The target was a DUF4230 domain-containing protein from Bacteroides.

Target sequence: MKTILSIVLTACVLFGCNNPTTSLTPQEKAFAGKYYAIKSDTIGIKQIYGTIESYTDYKIDRSAYSSAMLKLFFSTESIGTIILEYEIMYNSDWKIQNDTLFERLIPDSYKMSLKEINQQGILADKISEQMEPFAEMFSAQLKEELLKQDAVKIVELTPEKIVVELDGVNETIKKVK

Starting binder: MSSSSSSGIMGLFRILRRIRRAAEALDRGEEPRSSPSIAARVATLRAMYRWFRRYLDGDDDDD

Co-folded model of the target and the binder:
């Protein structure tokens, strides 16, 4: 009796029984993994251009880790293009129900920081100092949008990609692992 | 609308797209249909650009 019960408990632990309430569906198992995308866009104002290069790891424990590099390109007449590189990192939880991906930001995990400026010395220091209040506002605004619990319709899922519908437009995101 | 937006990789892309659309509407002289928070992001980016113009190029009149 005791030996049989002990074996059962050990097997559940050893085989990584997810909490029974968090077991992944076949669709969720097929979705889980690492995703990568890069998007460049004019941010819709003169001489400002931006790119987001993003990576997300959707893990089998229903957690996710996201890392993104936001580059802002400011065109100037005197010294050419100023490039500000911001790193954005956060954790979230996720699930899929009825072909719909839900993802929720873990608020205290969100960070955005200046990673690099394509300038040197005193000029880089001045830009960094002057841009800090703007970056803090922009970061808070991004965090606010990410905090909304969200849903994305899955259009197609293969081992190599996911296709989702965002605002009536299909987006293809590469699965890298 | 704000009925649903994703966080993670999809959410950032959606937010960037909404910022672009709002800024383009303003440049055409149209009222943007975006939320006030998206309009605030456009204003923040424009303030950053104006600072670069003033400090680096000496321009106070170019918007």
């Amino acid at each position: 009796m005791k030996t049989i019960l002990s074996i059962v408990l050990t097997a559940c632990v050893l085989f990584g029984c997810n909490n029974p309430t968090t077991s992944l569906t076949p669709q969720e198992k097929a979705f889980a993994g690492k995703y990568y995308a890069i998007k460049s866009d004019t941010i819709g104002i003169k001489q400002i251009y931006g790119t987001i290069e993003s990576y997300t790891d959707y893990k089998i424990d229903r957690s996710a880790y996201s890392s993104a590099m936001l580059k802002l390109f400011f065109s100037t007449e005197s010294i050419g293009t100023i490039i500000l590189e911001y790193e954005i990192m956060y954790n979230s939880d996720w699930k899929i129900q009825n072909d719909t991906l839900f993802e929720r930001l873990i608020p205290d995990s969100y960070k955005m920081s200046l990673k690099e400026i394509n300038q040197q010395g005193i000029l880089a220091d001045k830009i960094s100092e002057q841009m800090e209040p703007f970056a803090e506002m922009f970061s808070a605004q991004l965090k606010e949008e990410l905090l909304k619990q969200d849903a994305v319709k899955i259009v197609e899922l293969t081992p190599e990609k996911i296709v989702v519908e965002l605002d009536g437009v299909n987006e293809t995101i590469k699965k890298v692992k | 609308m704000s009925s649903s937006s994703s966080s993670g990789i999809m959410g950032l892309f959606r937010i960037l797209r909404r910022i672009r659309r709002a800024a383009e509407a303003l440049d055409r002289g149209e009222e943007p249909r975006s939320s006030p928070s998206i309009a605030a992001r456009v204003a923040t980016l424009r303030a950053m650009y104006r600072w670069f113009r003033r400090y680096l190029d000496g321009d106070d009149d170019d918007d």

All structures and binding effects were predicted from modelled interfaces, not measured.

The first variant was R14N/L45F/L56A/D63F. In the starting binder, R14 formed salt bridges with target D150 and D167, L45 lay against target I43, L72 and F138, L56 contacted target I79 and I82, and D63 grazed target K46. Computed binding went down, so the start remained the incumbent. F45 kept the same partners, but N14 lost the salt bridges and A56 no longer reached target I82; either loss may have contributed.

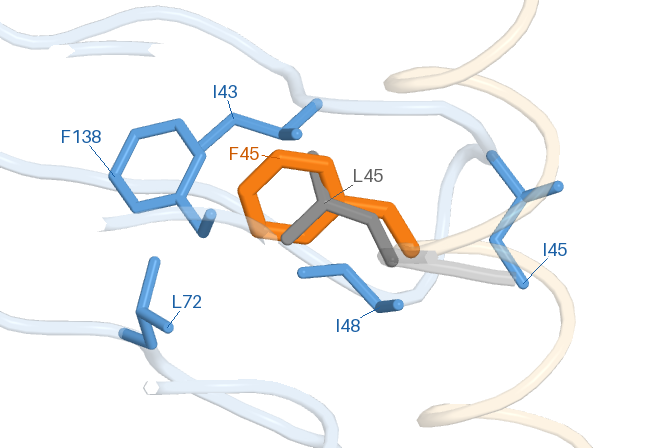
L45F near target I43, L72 and F138, with the old side chain gray, the new one orange and target residues blue. Throughout, dashed lines are the polar contacts of just the one model drawn; some don't hold up in repeat predictions, and the text doesn't count them.

In S5W/G8T/R21A/D57T, binder S5 and R21 had been marginal, the G8 backbone had hydrogen-bonded to target Y90, and D57 to target E77 and S78. This was a poorer predicted binder. W5 and T8 settled around target E103, while binder I9 lost contact with target Y36, A37 and S54, and T57 lacked the aspartate's hydrogen bonds. These losses plausibly outweighed the gains.

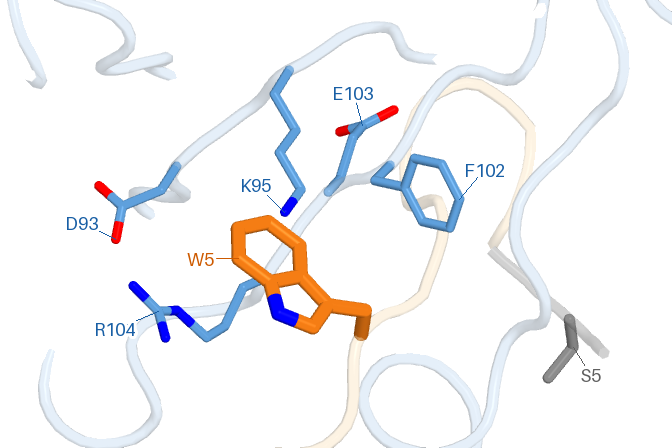
S5W near target K95, F102, E103 and R104, with the old binder laid onto the new pose.

T44I altered a second-helix residue resting on target F134. The edit was predicted to be neutral and was not retained. Isoleucine also reached target M137 and F138, but this extra nonpolar contact brought no evident benefit.

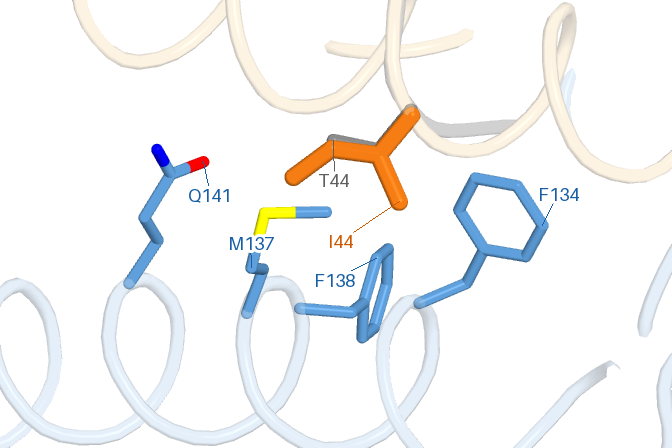
T44I beside target F134, M137 and F138.

D57N removed a charge near target E77, where the aspartate had hydrogen-bonded to the target's E77 and S78 backbone and the S78 side chain. Predicted binding was weaker. N57 kept only the side-chain bond, and binder L56 lost its backbone bond to target S78. A carboxylate accepting bonds from this loop apparently mattered more than the nearby like charge.

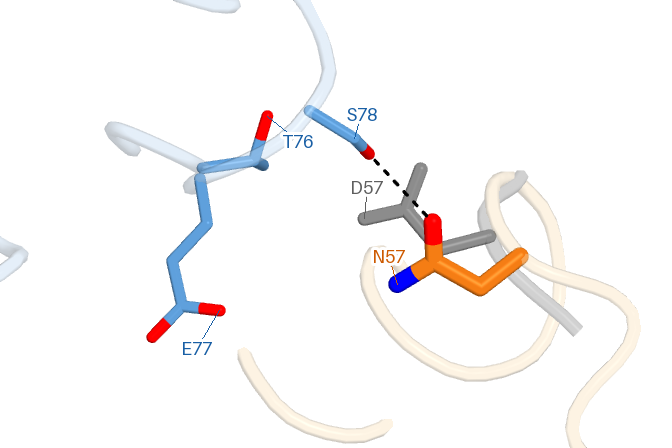
D57N beside target T76, E77 and S78.

L16F enlarged a first-helix residue that touched target D41 and I43. Computed binding went up, and this variant became the incumbent. F16 instead contacted target I52, L70 and F138, suggesting that the ring reached a hydrophobic patch that leucine had left unfilled.

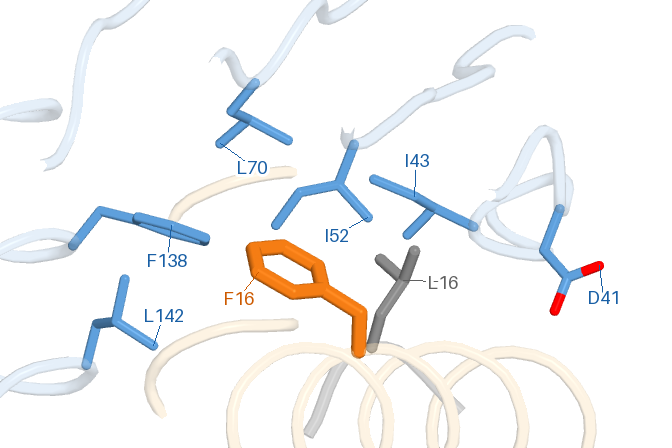
L16F among target D41, I43, I52, L70 and F138.

G8N/F13Y/R20K changed a glycine whose backbone bonded to target Y90 and E103, a phenylalanine against target A37, I38, K39 and I52, and an arginine against target T42 and I43. Predicted binding was far weaker. K20 gained a salt bridge to target D41, but Y13 retained only target K39, and binder N8 and I9 lost backbone bonds to target E103 and T56, respectively. The start of the first helix may have been less well seated.

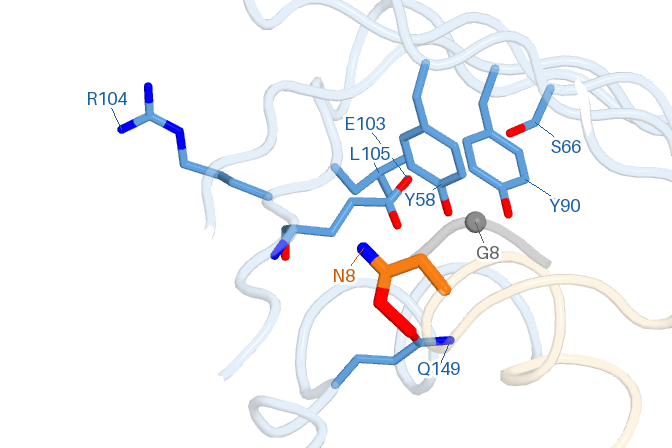
G8N near target Y90, E103 and L105.

R14Y replaced an arginine paired with target D167. Computed binding was essentially unchanged, and the incumbent stayed. Y14 leaned on target L166 and E171, so the salt bridge seemed dispensable, or at least replaceable by packing.

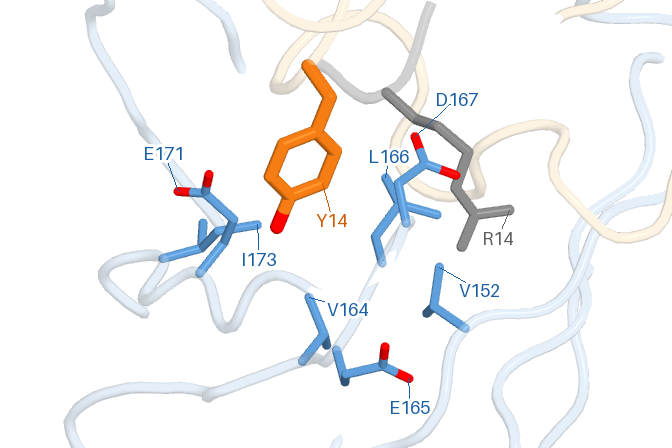
R14Y near target L166, D167 and E171.

Before R17V/S37H/F52L, binder R17 bonded to target L166 and E171, S37 to target Q141 and E145, and F52 sat among target F74, I82, I127 and M131. The combination was predicted to be deleterious. V17 touched only target K39, H37 bonded to target K148, and L52 lost target I82 and M131. Both lost polar bonds and poorer hydrophobic filling were plausible causes.

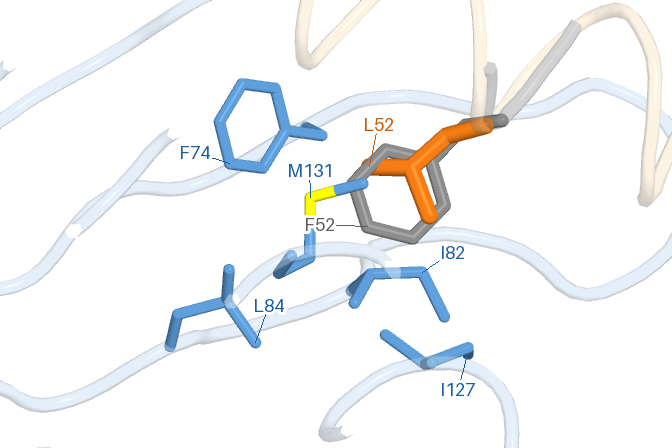
F52L among target F74, I82, I127 and M131.

S5R/E24N/V42F replaced a serine hydrogen-bonded to target E145 and residues that only brushed target G44 and I45. Computed binding went down sharply. R5 bonded to the backbone of target E103 and L147, N24 had no stable partner, and F42 met target G44. Binder I9 and L12 lost packing against target T56 and Y90, respectively, but the contacts did not clearly explain so large a drop.

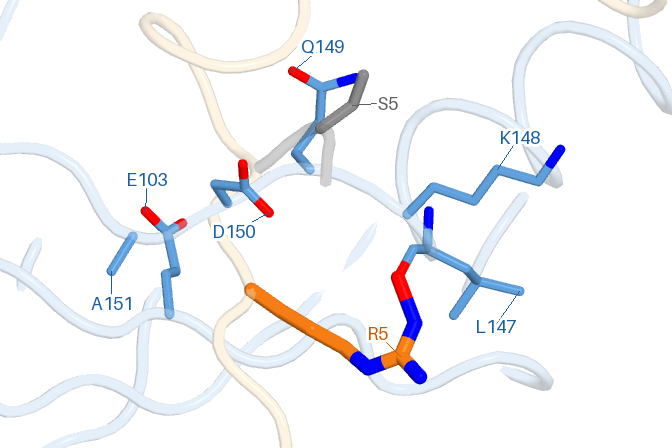
S5R near target E103, L147 and K148, with the old binder laid onto the new pose.

F13I/R20A/A47G shrank residues that had contacted the target at A37 to K39 and I52, at T42 and I43, and at F134, respectively. This was a better predicted binder and became the incumbent. I13 met target K39, L166 and I173, A20 touched target D41, and G47 made little contact. Binder F16 gained target K39 and S40 while losing F138. Smaller side chains may have let the first helix settle better, although no edit was isolated.

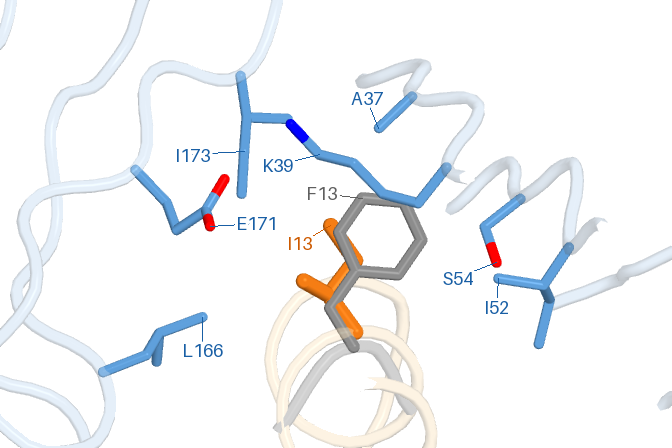
F13I among target A37, K39, L166 and I173.

In S7P/M10P/D27R, binder S7 had bonded to target E103, M10 had nestled among target F31, L101, V152, I162, V164 and I173, and D27 had bonded to the target I45 backbone. The edits were predicted to weaken binding. P7 contacted target Q149 and V152, R27 bonded to target G44, and P10 retained only target V152 and I173. Proline probably underfilled the methionine's pocket and may have strained the helix.

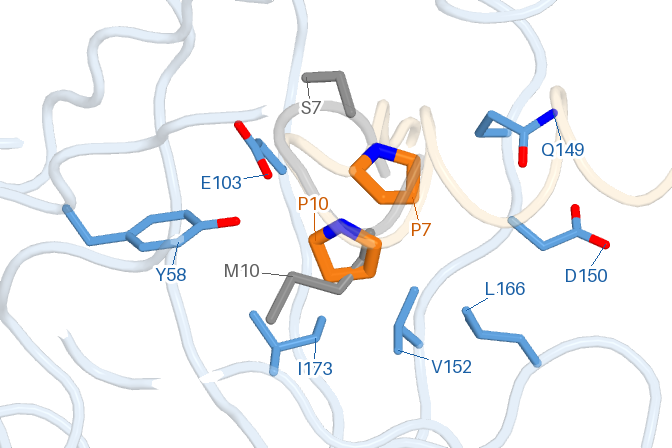
M10P and S7P near target E103, Q149, V152 and I173.

R14N/R46I/G47Y changed an arginine lying against target D167 and second-helix residues with little target contact. Predicted binding was weaker. N14 bonded to target Q149, I46 met target I45 and Y47 met target F134, while binder I13 lost target L166 and I173. That indirect loss may have offset the new contacts.

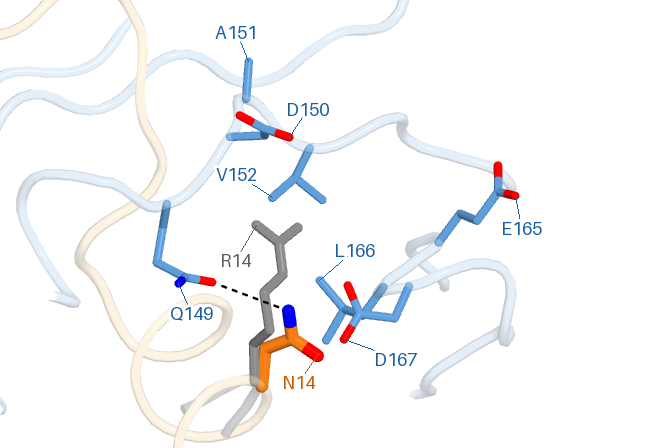
R14N near target Q149, L166 and D167.

Before S5G/L12Q/R18L, binder S5 touched target K148, L12 lay among target I52, Y90, L142 and L146, and R18 formed a salt bridge with target D167. The set was predicted to be neutral and was not kept. L18 made little contact, but G5 formed backbone bonds with target E103 and Q149, and Q12 bonded to target S54 and Y90. These bonds perhaps compensated for the lost packing and ion pair.

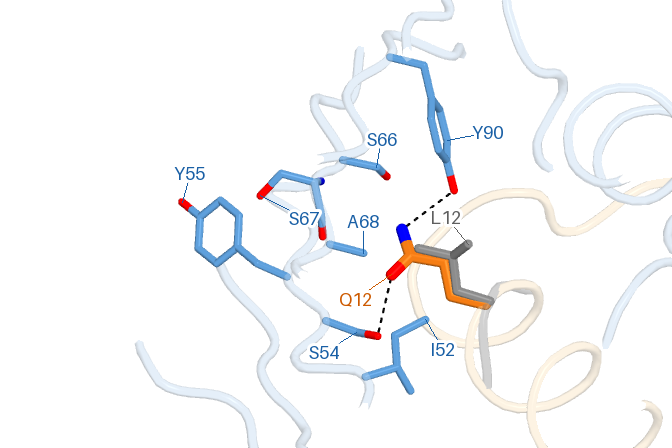
L12Q near target I52, S54 and Y90.

S6R/D27L/Y49Q/F52V altered the marginal S6, D27 beside target G44 and I45, Y49 against target Q47, I48 and F74, and F52 in its hydrophobic site. This was a far poorer predicted binder. The complex could not be modelled reliably, leaving new contacts unknown. Removing both aromatic rings beside target F74 was one possible cause.

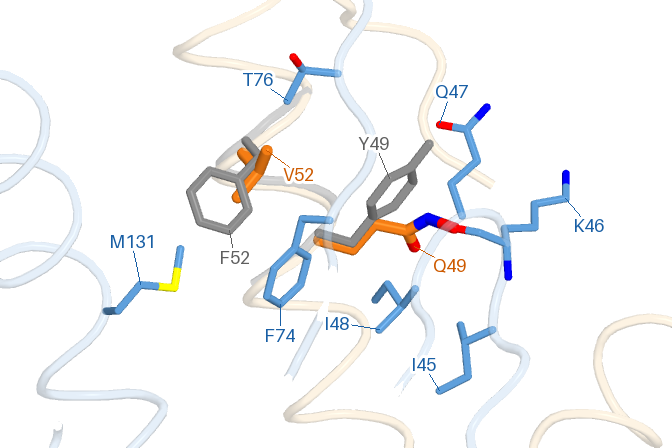
Y49Q and F52V near target Q47, I48, F74 and M131.

S6Y/G11T/A20L/F52M replaced the largely unengaged S6 and G11, A20 beside target D41, and F52 among target F74, I82, I127 and M131. Computed binding went down steeply, and the binder's placement was too uncertain to assign contacts. Crowding along the first helix or loss of the F52 ring could have been responsible.

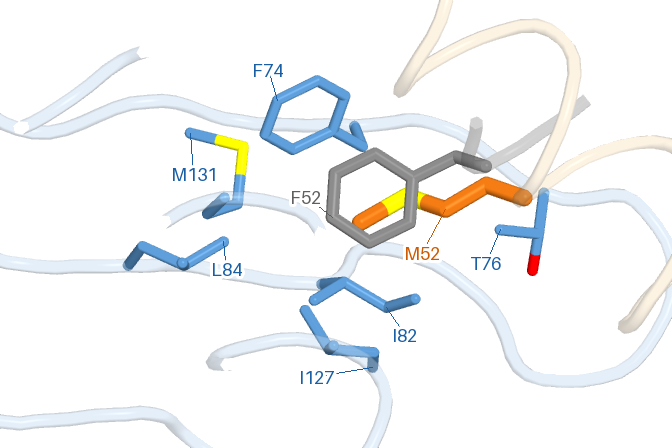
F52M among target F74, I82, I127 and M131.

S5A removed a hydroxyl from a loop residue touching target K148. Predicted binding stayed about level, and the incumbent was kept. A5 formed a backbone bond with target Q149, suggesting that the hydroxyl contributed little.

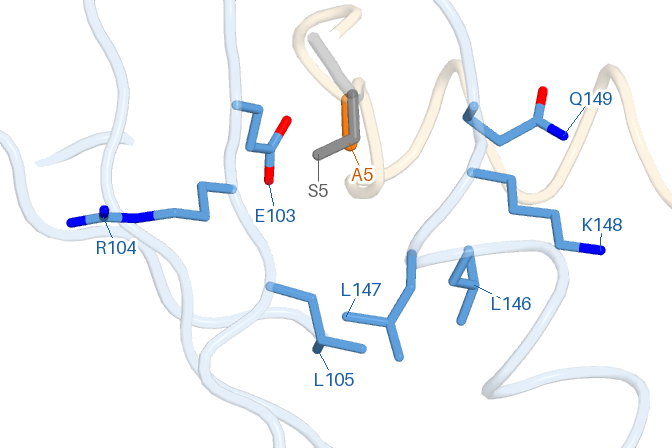
S5A near target E103, K148 and Q149.

In S6P/S37R/R41M/L56F, binder S6 had been marginal, S37 had bonded to target Q141 and E145, R41 had lain along target F138, Q141, L142 and E145, and L56 had touched target I79 and I82. The edits were predicted to strengthen binding, and all were carried forward. P6 rested along target Q149 to V152, R37 formed a salt bridge with target E145, and M41 kept target F138, Q141 and L142. F56 additionally reached target T76, L123 and I127. Broader nonpolar contact and the ion pair probably helped, but their shares were unresolved.

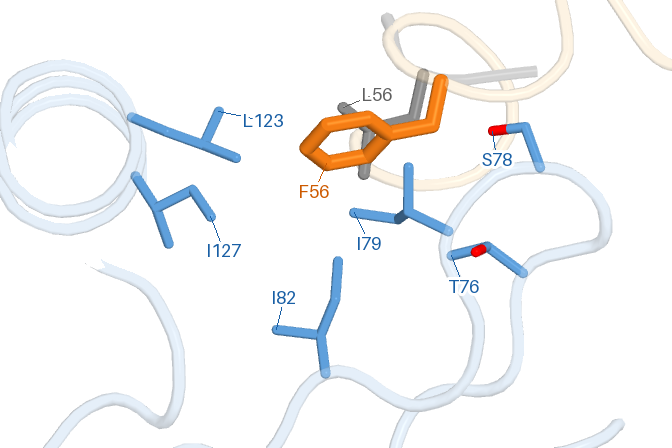
L56F among target T76, I79, I82, L123 and I127.

R14S/R46K/F56M replaced an arginine bonded to target Q149 and D150, another that grazed target I48, and the phenylalanine spanning target T76, I79, I82, L123 and I127. Computed binding was about the same, so the incumbent stood. S14 bonded to target D167, K46 bonded to target Q47, and M56 kept the ring's partners, suggesting that reach mattered more than aromaticity there.

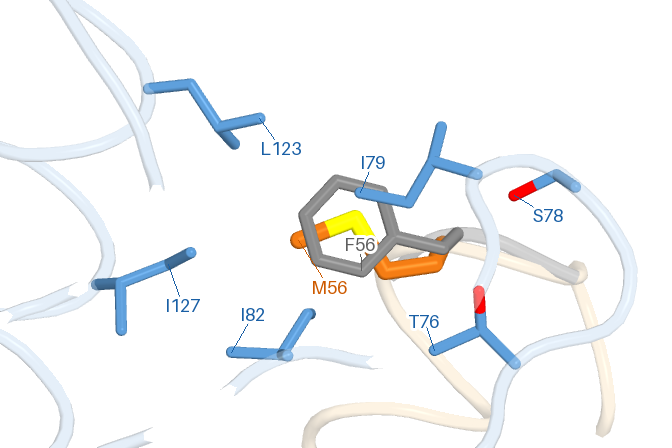
F56M among target I79, I82, L123 and I127.

The best design carried S6P/F13I/L16F/R20A/S37R/R41M/A47G/L56F and was a far better predicted binder than the start, with a confidently modelled interface.

Final binder: MSSSSPSGIMGLIRIFRRIARAAEALDRGEEPRSSPRIAAMVATLRGMYRWFRRYFDGDDDDD

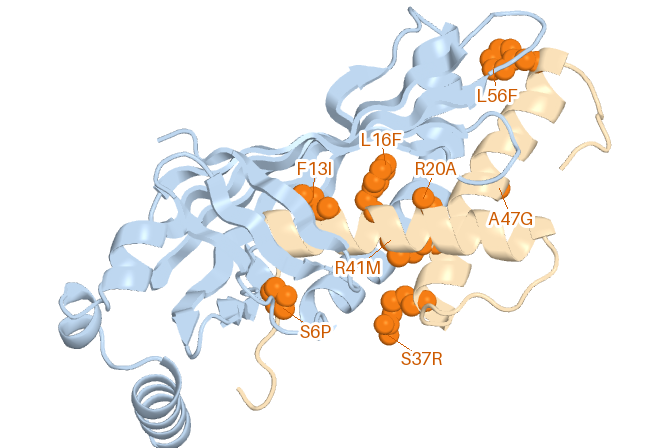
The final complex, with the target pale blue, the binder pale orange and side chains that differ from the start as orange spheres.

Overall, the predictions favored hydrophobic contact along both binder helices. On the first, the clearest preference was phenylalanine at 16, facing target I52 and L70. It was accompanied by I9 and I13 against the target's strands, a long nonpolar M10 in the pocket around target I162, and a small residue at 20. On the second, the favored pattern was nonpolar M41, L45 and M48, aromatic Y49 and F52 around target F74, and phenylalanine or methionine at 56 reaching target L123 and I127. Aspartate at 57 secured the target's E77–S78 loop, while P6 and an R37 paired with target E145 belonged to a beneficial set.

Binder positions 5, 12, 14, 18 and 44 tolerated some substitutions without gain. The predictions disfavored asparagine at 57 and, with less certainty because the edits came in groups, replacing G8, placing proline at 10, trading R17 for valine, or removing the rings at 49 and 52.